Mutating a nanobody against PAI 2

The target is protease synthase and sporulation protein PAI 2 from Hydrogenophaga.

Target sequence: MYVPPHHRFDDRAAQLDLIDAHPLGTWVCLGADGLTASHRPFVLDRNRGNHGTLSVRIDPDDAGARAVPAGAPSLIVFHGPQAYISPGWYPGKAEHGRVVPTWNYVVVHAHGAVRWTADGAGIEIAIQRLEGKLKASQDEARADREGTVVGLTASGSEAARTMAALVQHALNTSPH

Starting nanobody, numbered sequentially rather than by an antibody scheme: EVQLVESGGGLVQAGGSLRLSCVASGITISKRAMAWYRQPPGNERDWVATIVDKLSLYADSVKGRFTVSRDNAKNTLYLQMNSLEPEDTATYYCWDLEEKIWGQGTLVTVSS

Folding the sequences together gives this model.
């Protein structure tokens, strides 16, 4: 995952908190026909393994998941808060004409090998590596970040309000 | 009127633990972005931890040692501080990011 220094989200406890809050993970692995992805409600046990263990039950009729061998490398993607960032919120928009829309988001990647449970009812993935990214307008000018907080707050959705708070947090903890 | 009242500070030996509390009134803490800051003696306030919804963020100096949490039924923000070091000595404040309101602070002194 591409993570610039200003988007760093590498605190393990915080990464695991995101998984607990957003347990519907995208499970990516190599299947018989190449890369496959599925969306599964993982359960995190923080007390098993060095970085926790993810588990989920697998339907007996899920032939694609059932074709994945024990020991296969896996990536599970957990999406946290996300919001569209409108160029219309930037004070410099009318002046520059080169204002680009983007998305802010929080994401965690969990890497590990597949292990089938003894009863064959599901899989476990002992997390070998966690990667995180917190994109909250940290590389934008202060005035544009302030405009983004106002714009997100005004949009009224819960996701936008959560992202507004993350942008405000980044403003408050900026070295400037 | 919005008020934040911190408590749980005190004197503790290095390696020890404390839990700070911040009781909120006039707001519903579960719906707020909340933070902990600390002010070491003779220094400016430094950010410690932030909680936004169910997401927790930590300063590098406290990662792995401190945990921010909240009890919605008690309208209370917590800071669990483990493996305390003398450099953690400070007055600790809770902060409401939306209202931009500070509490009165609670003093933590960590002796060597």
């Amino acid at each position: 995952m591409y993570v610039p220094p200003h988007h760093r989200f590498d605190d393990r406890a915080a990464q695991l908190d995101l998984i607990d809050a957003h347990p519907l993970g995208t499970w990516v692995c190599l299947g018989a026909d190449g890369l496959t992805a599925s969306h599964r409600p993982f359960v995190l046990d923080r007390n098993r393994g060095n970085h926790g263990t993810l588990s989920v039950r697998i339907d007996p009729d899920d032939a694609g998941a059932r074709a994945v061998p024990a020991g296969a490398p896996s990536l599970i993607v957990f999406h946290g808060p996300q919001a569209y960032i409108s160029p219309g919120w930037y004070p410099g928009k009318a002046e520059h004409g080169r204002v680009v829309p983007t998305w802010n988001y929080v994401v965690v990647h969990a890497h590990g090998a597949v292990r089938w449970t003894a009863d064959g009812a599901g899989i476990e993935i002992a997390i070998q590596r966690l990667e995180g990214k917190l994109k909250a307008s940290q590389d934008e000018a202060r005035a544009d970040r302030e405009g983004t907080v106002v714009g997100l707050t005004a949009s009224g959705s819960e996701a936008a309000r959560t992202m507004a708070a993350l942008v405000q947090h980044a403003l408050n903890t900026s070295p400037h | 009127e919005v008020q934040l009242v911190e408590s749980g500070g005190g004197l503790v030996q290095a390696g020890g633990s404390l839990r700070l509390s911040c009781v909120a009134s006039g707001i519903t803490i579960s719906k707020r972005a909340m933070a902990w800051y600390r002010q070491p003696p003779g220094n400016e306030r430094d950010w410690v931890a932030t909680i936004v919804d169910k997401l927790s963020l930590y300063a590098d100096s406290v990662k792995g040692r401190f945990t921010v949490s909240r009890d919605n039924a008690k309208n209370t923000l917590y800071l669990q501080m483990n493996s305390l070091e003398p450099e953690d000595t400070a007055t600790y404040y809770c902060w409401d990011l939306e209202e931009k309101i500070w509490g009165q602070g609670t003093l933590v002194t960590v002796s060597s």

All structures and outcomes here are computed predictions, not experimental measurements.

The binder with Leu55Ile + Ser56Thr, both in CDR2, is predicted to outbind the starting design. Ile55 still rests against target Leu18 but exchanges target Val106 for Pro81, while Thr56 keeps the hydrogen bond to target Asp17. Branching closer to the backbone may improve the fit, though neither mutation is tested alone. This candidate becomes the reference, the design on which further mutations are made.

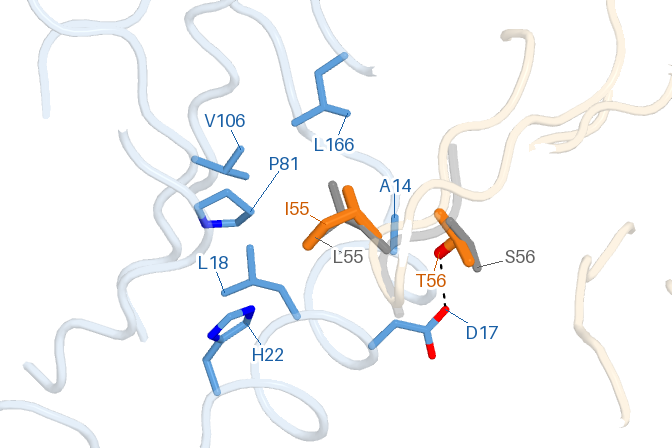
Leu55Ile + Ser56Thr near target Asp17, Leu18, Pro81 and Val106, with old side chains gray, new ones orange and target residues blue. Throughout, dashed lines are the polar contacts of just the one model drawn; the text goes by what most predictions agree on, which may be fewer bonds.

After Asp53Asn in CDR2, the modelled interaction is essentially undisturbed. Asp53 only grazes target Thr162, and Asn53 merely brushes target Glu158 and Thr162, which may be why removing the charge matters little here. The reference keeps Asp53.

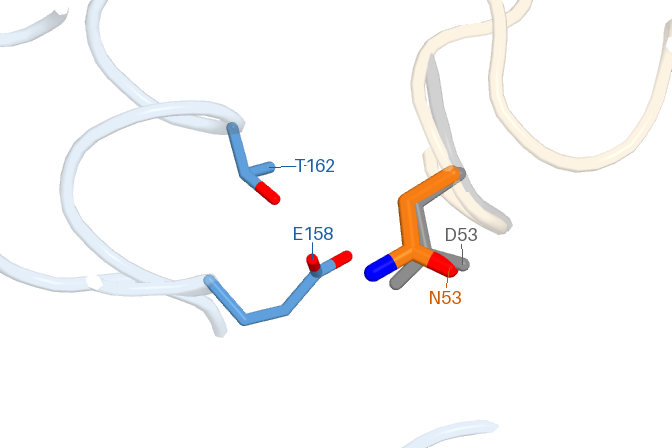
Asp53Asn beside target Glu158 and Thr162.

The Thr50Leu + Val52Lys candidate is compared with the reference, and its predicted binding is far worse. In CDR2, Thr50 hydrogen-bonds to target His169 and Val52 lies against target Ala165 and Leu166. The candidate has no reliable pose, but removing a hydroxyl and bringing a charge to a nonpolar patch are both plausible costs. It is discarded.

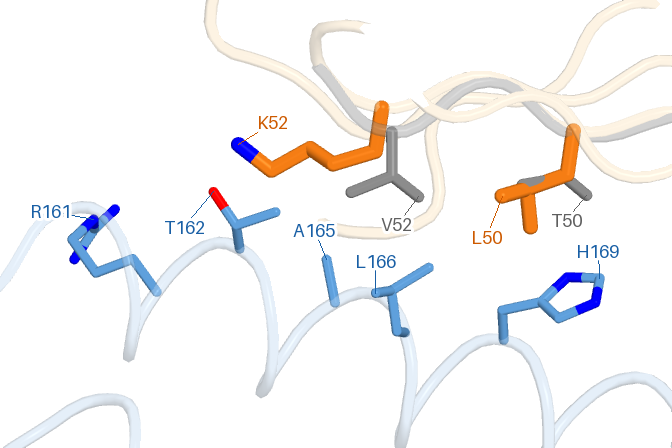
Thr50Leu + Val52Lys laid onto the reference pose, near target Ala165, Leu166 and His169.

With Thr56Arg in place, the binder is expected to outbind the reference. Where threonine makes a hydrogen bond to target Asp17, arginine makes a backbone hydrogen bond and a salt bridge, which apparently outweigh the nearby positive charge of target Arg46.

Other contacts shift too. Binder Asp53 gains a hydrogen bond to target His22, and binder Ile55 leaves target Pro81 and takes over target Phe9 from binder Leu57. Binder Val52 loses target Thr162, and binder Arg32 approaches the like-charged target Arg161. Arg56 is carried forward.

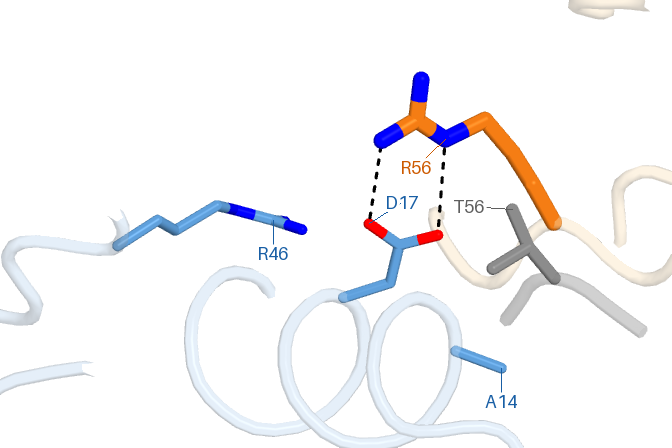
Thr56Arg with target Ala14, Asp17 and Arg46.

The binder with Ile55Thr + Leu57Pro is predicted to fall far short of the reference. In CDR2, Ile55 covers target Phe9 and Leu18, and Leu57 meets target His169. No dependable pose emerges for the candidate, which is dropped. Threonine offers less nonpolar surface, and proline may distort the backbone.

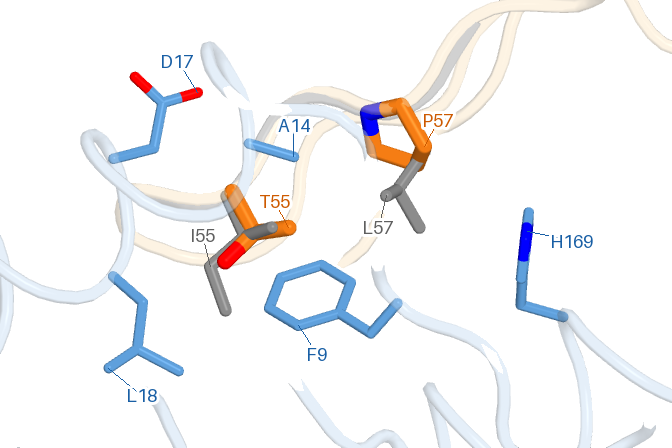
Ile55Thr + Leu57Pro laid onto the reference pose, near target Phe9, Leu18 and His169.

Due to Ala33Gly + Asp53Glu, the computed interaction is reinforced. Binder position 33, in CDR1, only skims target Ala165 before and after. Glu53 keeps the hydrogen bond to target His22 and, being longer, also lies against target Thr162. Elsewhere, the binder's framework Tyr37 gains a hydrogen bond to target Asn172, and its CDR3 Leu97 gains target Ala165 and Gln168. Glutamate's reach may help, or glycine may let the binder settle differently. Both enter the reference.

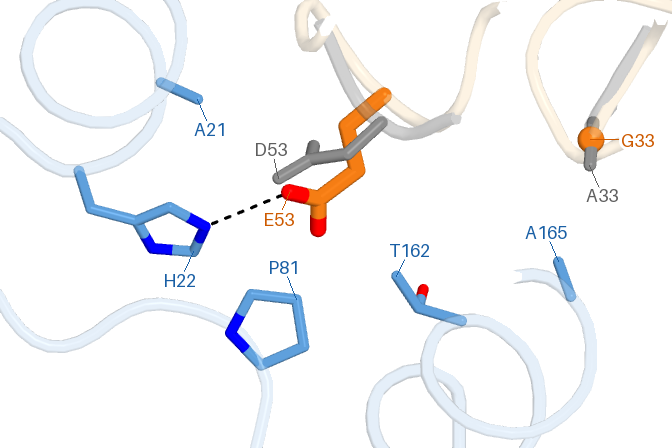
Ala33Gly + Asp53Glu with target His22, Thr162 and Ala165.

The Arg56Lys + Glu98Asp candidate is weighed against this new reference, and its predicted binding is worse. Lys56 retains the backbone hydrogen bond to target Asp17 but loses the salt bridge. In CDR3, Asp98 still pairs with target Arg161 but gives up target Thr153. Both charges are preserved, so length and shape seem to matter. Neither mutation is kept.

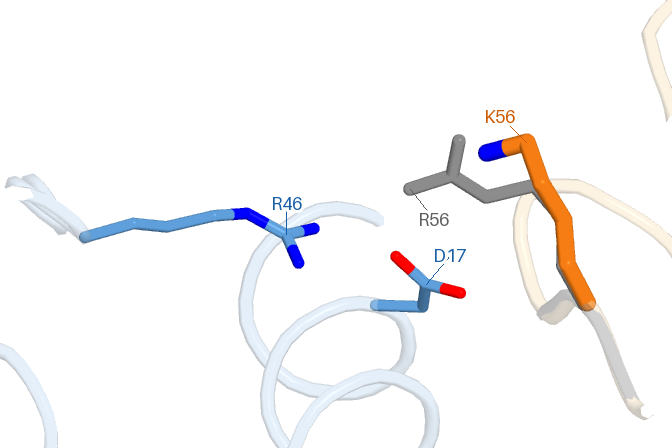
Arg56Lys beside target Asp17 and Arg46.

With Arg56Lys + Leu57Ser in place, the modelled binder appears to underperform the reference by a wide margin. Lysine again loses the salt bridge to target Asp17, and the small Ser57 hardly reaches target His169. The drop is larger than for the previous Lys56 candidate, suggesting that leucine's contact with that ring is valuable.

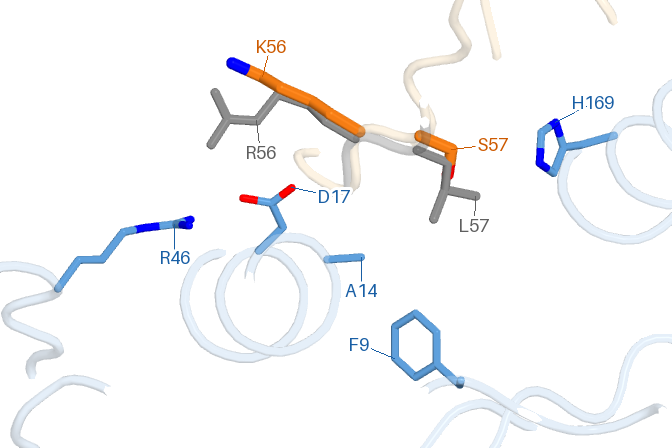
Arg56Lys + Leu57Ser with target Asp17, Arg46 and His169.

The binder with Leu57Arg + Leu97Trp is predicted to trail far behind the reference. Arg57 still lies against target His169. Leu97 spans target Ala165, Gln168 and His169, whereas Trp97 holds only Gln168. The bulky ring may fit this helix poorly, although the new charge at binder position 57 could also contribute.

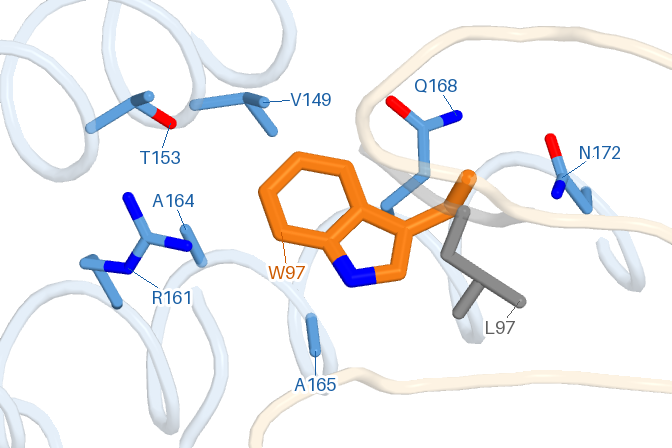
Leu97Trp near target Ala165, Gln168 and Asn172.

Due to Val52Phe, the predicted interaction is severely undermined. Valine contacts target Ala165 and Leu166, but phenylalanine retains only Leu166. This lone mutation shows that a larger hydrophobic side chain need not make more contact, and the space against the helix probably suits a compact one.

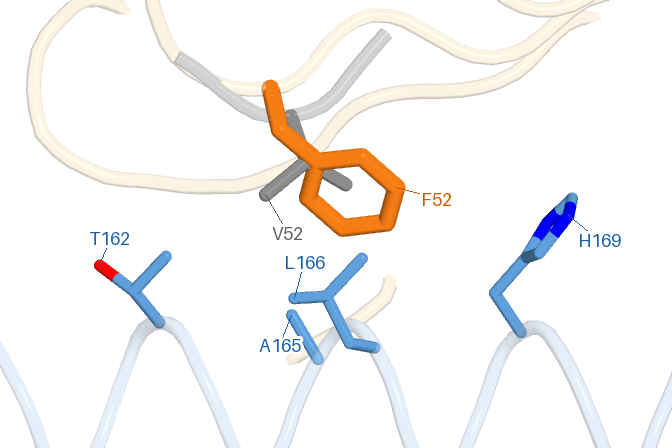
Val52Phe beside target Ala165 and Leu166.

The Val52Tyr + Ile55Glu candidate is set against the reference, and its computed binding is far worse. It cannot be placed with confidence, so its contacts are unknown. Tyrosine may repeat the size problem at binder position 52. Glutamate replaces an isoleucine that touches target Phe9, Asp17 and Leu18, a nonpolar and acidic setting unlikely to welcome a negative charge.

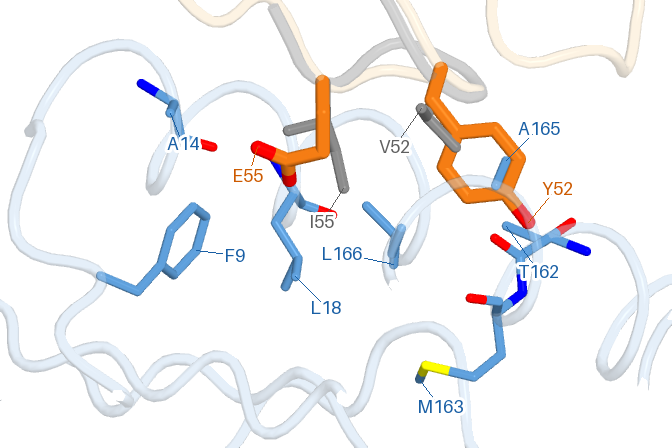
Val52Tyr + Ile55Glu laid onto the reference pose, near target Phe9, Leu18, Ala165 and Leu166.

With Glu53Trp + Leu57Ala in place, the binder is expected to do far worse than the reference, and its pose is uncertain. Tryptophan is unlikely to reproduce glutamate's hydrogen bond to target His22, and alanine lacks most of the side chain that leucine lays against target His169. Either change could be responsible.

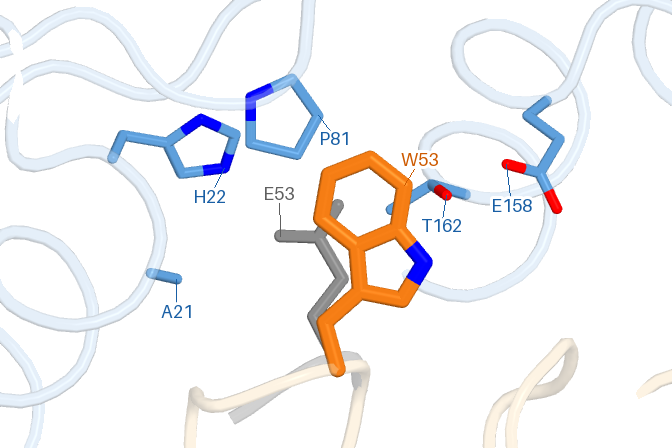
Glu53Trp laid onto the reference pose, near target His22 and Thr162.

The binder with Thr50Ser + Leu97Phe underperforms the reference in the prediction. Ser50 preserves the hydrogen bond to target His169 but, without threonine's methyl group, loses the packing there. Phe97 keeps target Ala165 and His169 while releasing Gln168. A looser fit along this helix is the likely cost.

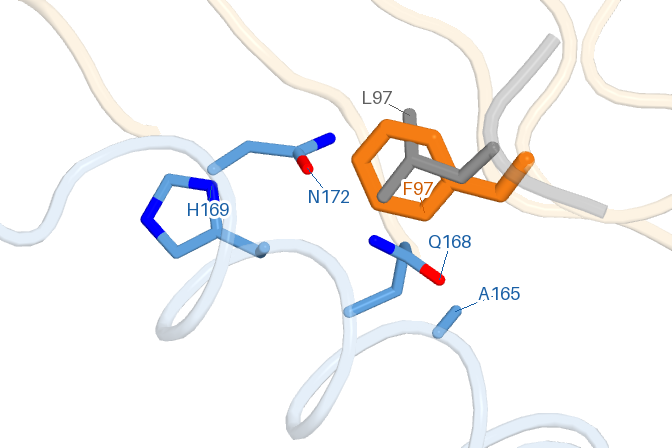
Leu97Phe with target Ala165, Gln168 and His169.

Due to Leu57Ile + Leu97Ile, the modelled interaction is weakened. Ile57 still meets target His169, but Ile97 loses target Ala165 and His169, keeping only Gln168. The hydrogen bond from binder Tyr37 to target Asn172 also disappears. Leucine and isoleucine are isomers, so this points to shape rather than size.

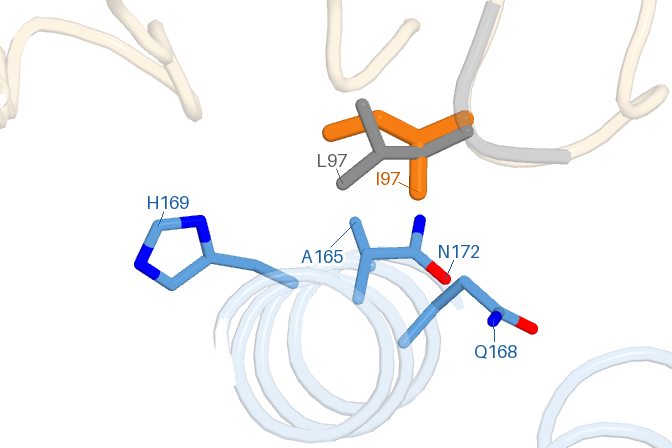
Leu97Ile near target Ala165, Gln168, His169 and Asn172.

The Glu53Asn + Glu98Asp candidate is compared with the reference, and its predicted binding is much worse. Asn53 loses the hydrogen bond to target His22 and only skims that area. Asp98 loses both target Thr153 and the salt bridge to target Arg161. Binder Tyr37 no longer bonds to target Asn172, and parting binder Arg32 from target Arg161 does not compensate. The shorter side chains seem to lack the necessary reach.

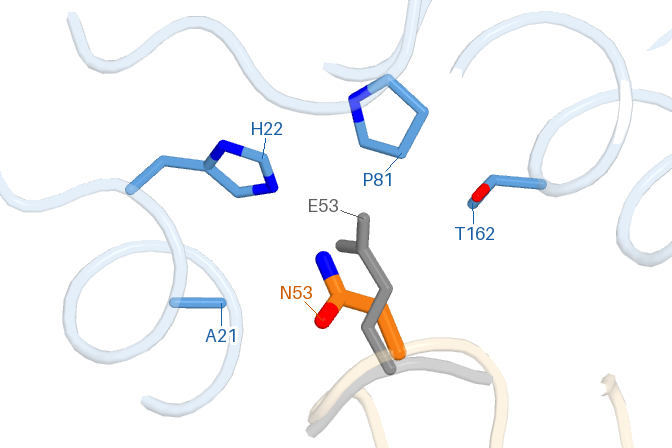
Glu53Asn beside target Ala21, His22 and Thr162.

With Glu53Arg in place, the modelled binder appears to fall well below the reference. Arg53 keeps the contact with target Thr162 and forms a salt bridge to target Glu158, yet loses the hydrogen bond to target His22. The large drop suggests that an acid facing His22 is worth more than this new ion pair.

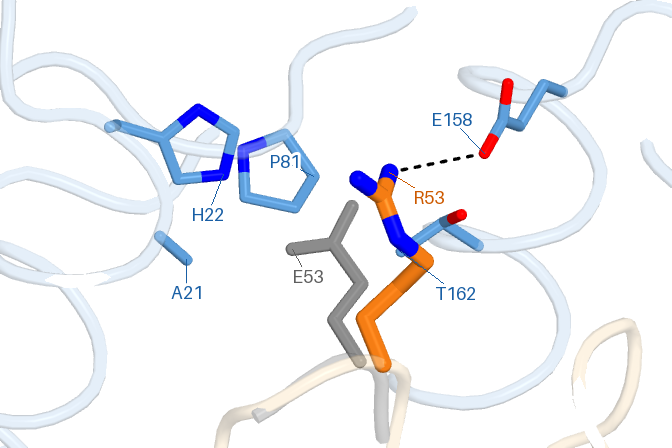
Glu53Arg with target His22, Glu158 and Thr162.

The binder with Leu57Gln + Lys100Ser is predicted to underperform the reference greatly. Leu57 normally lies against target His169, and CDR3 Lys100 against target Gln168. A more polar side chain at the former and a shorter one at the latter may weaken these contacts, but there is no trustworthy pose to confirm it.

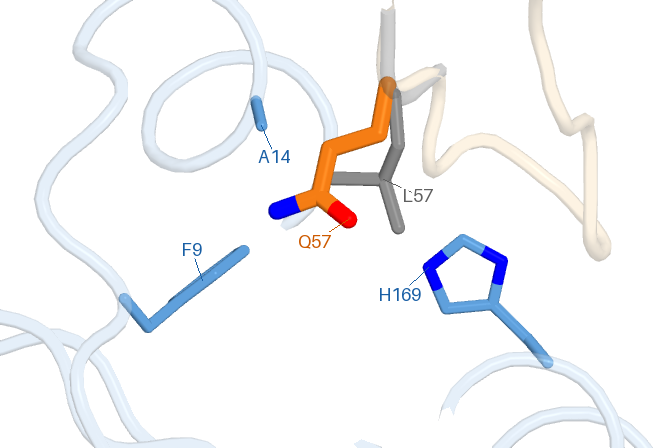
Leu57Gln laid onto the reference pose, near target Phe9, Ala14 and His169.

Due to Glu53Val + Leu97Ile, the computed interaction is badly undermined. Valine's side chain cannot hydrogen-bond to target His22 and scarcely reaches target Thr162. Ile97 holds target Ala165 and Gln168 but again misses His169, and binder Tyr37 again loses target Asn172. Both mutations probably contribute, and the reference stands.

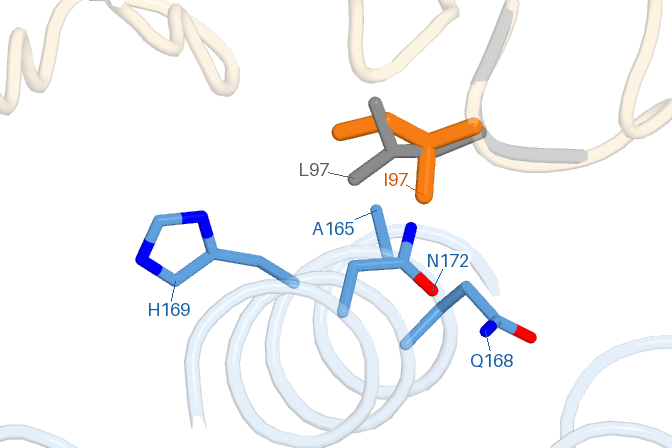
Leu97Ile beside target Ala165, Gln168, His169 and Asn172.

The best design overall carries Ala33Gly + Asp53Glu + Leu55Ile + Ser56Arg. Its predicted binding is far better than that of the starting nanobody, and its interface is modelled with confidence.

Final sequence: EVQLVESGGGLVQAGGSLRLSCVASGITISKRGMAWYRQPPGNERDWVATIVEKIRLYADSVKGRFTVSRDNAKNTLYLQMNSLEPEDTATYYCWDLEEKIWGQGTLVTVSS

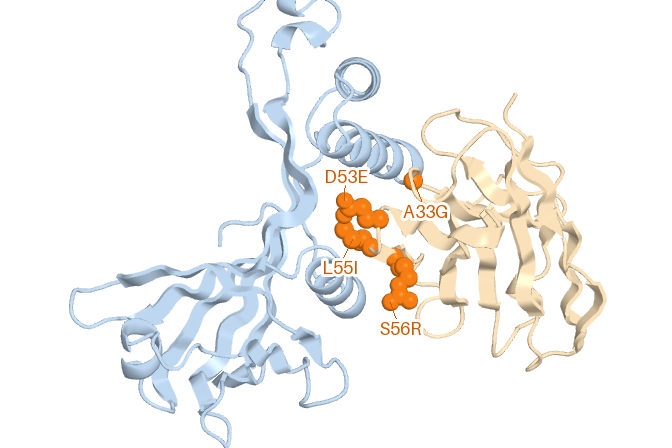
The final complex, with the target pale blue, the binder pale orange and side chains that differ from the start as orange spheres.

The predictions favor a binder whose CDR2 engages both the target's N-terminal region and its helix around His169. On the N-terminal side, they favor nonpolar Ile55 against target Phe9 and Leu18, Arg56 for a salt bridge to target Asp17, and Glu53, introduced together with Gly33, to reach target His22 and across to Thr162.

Along the helix, they favor Thr50 and Leu57 on target His169, compact Val52 on target Ala165 and Leu166, and Leu97 across target Ala165, Gln168 and His169. Binder Glu98 supplies a long acidic side chain for target Arg161 and Thr153, and binder Lys100 rests on target Gln168. The binder's framework Tyr37, Trp47 and Lys63 add contacts whose value is untested.

The predictions argue most directly against an aromatic ring at binder position 52 and a positive charge at 53. On the weaker evidence of paired mutations, they also discourage polar residues at 55, lysine at 56, a shorter acid at 98, and replacing Thr50, Leu57 or Leu97, even with close chemical relatives.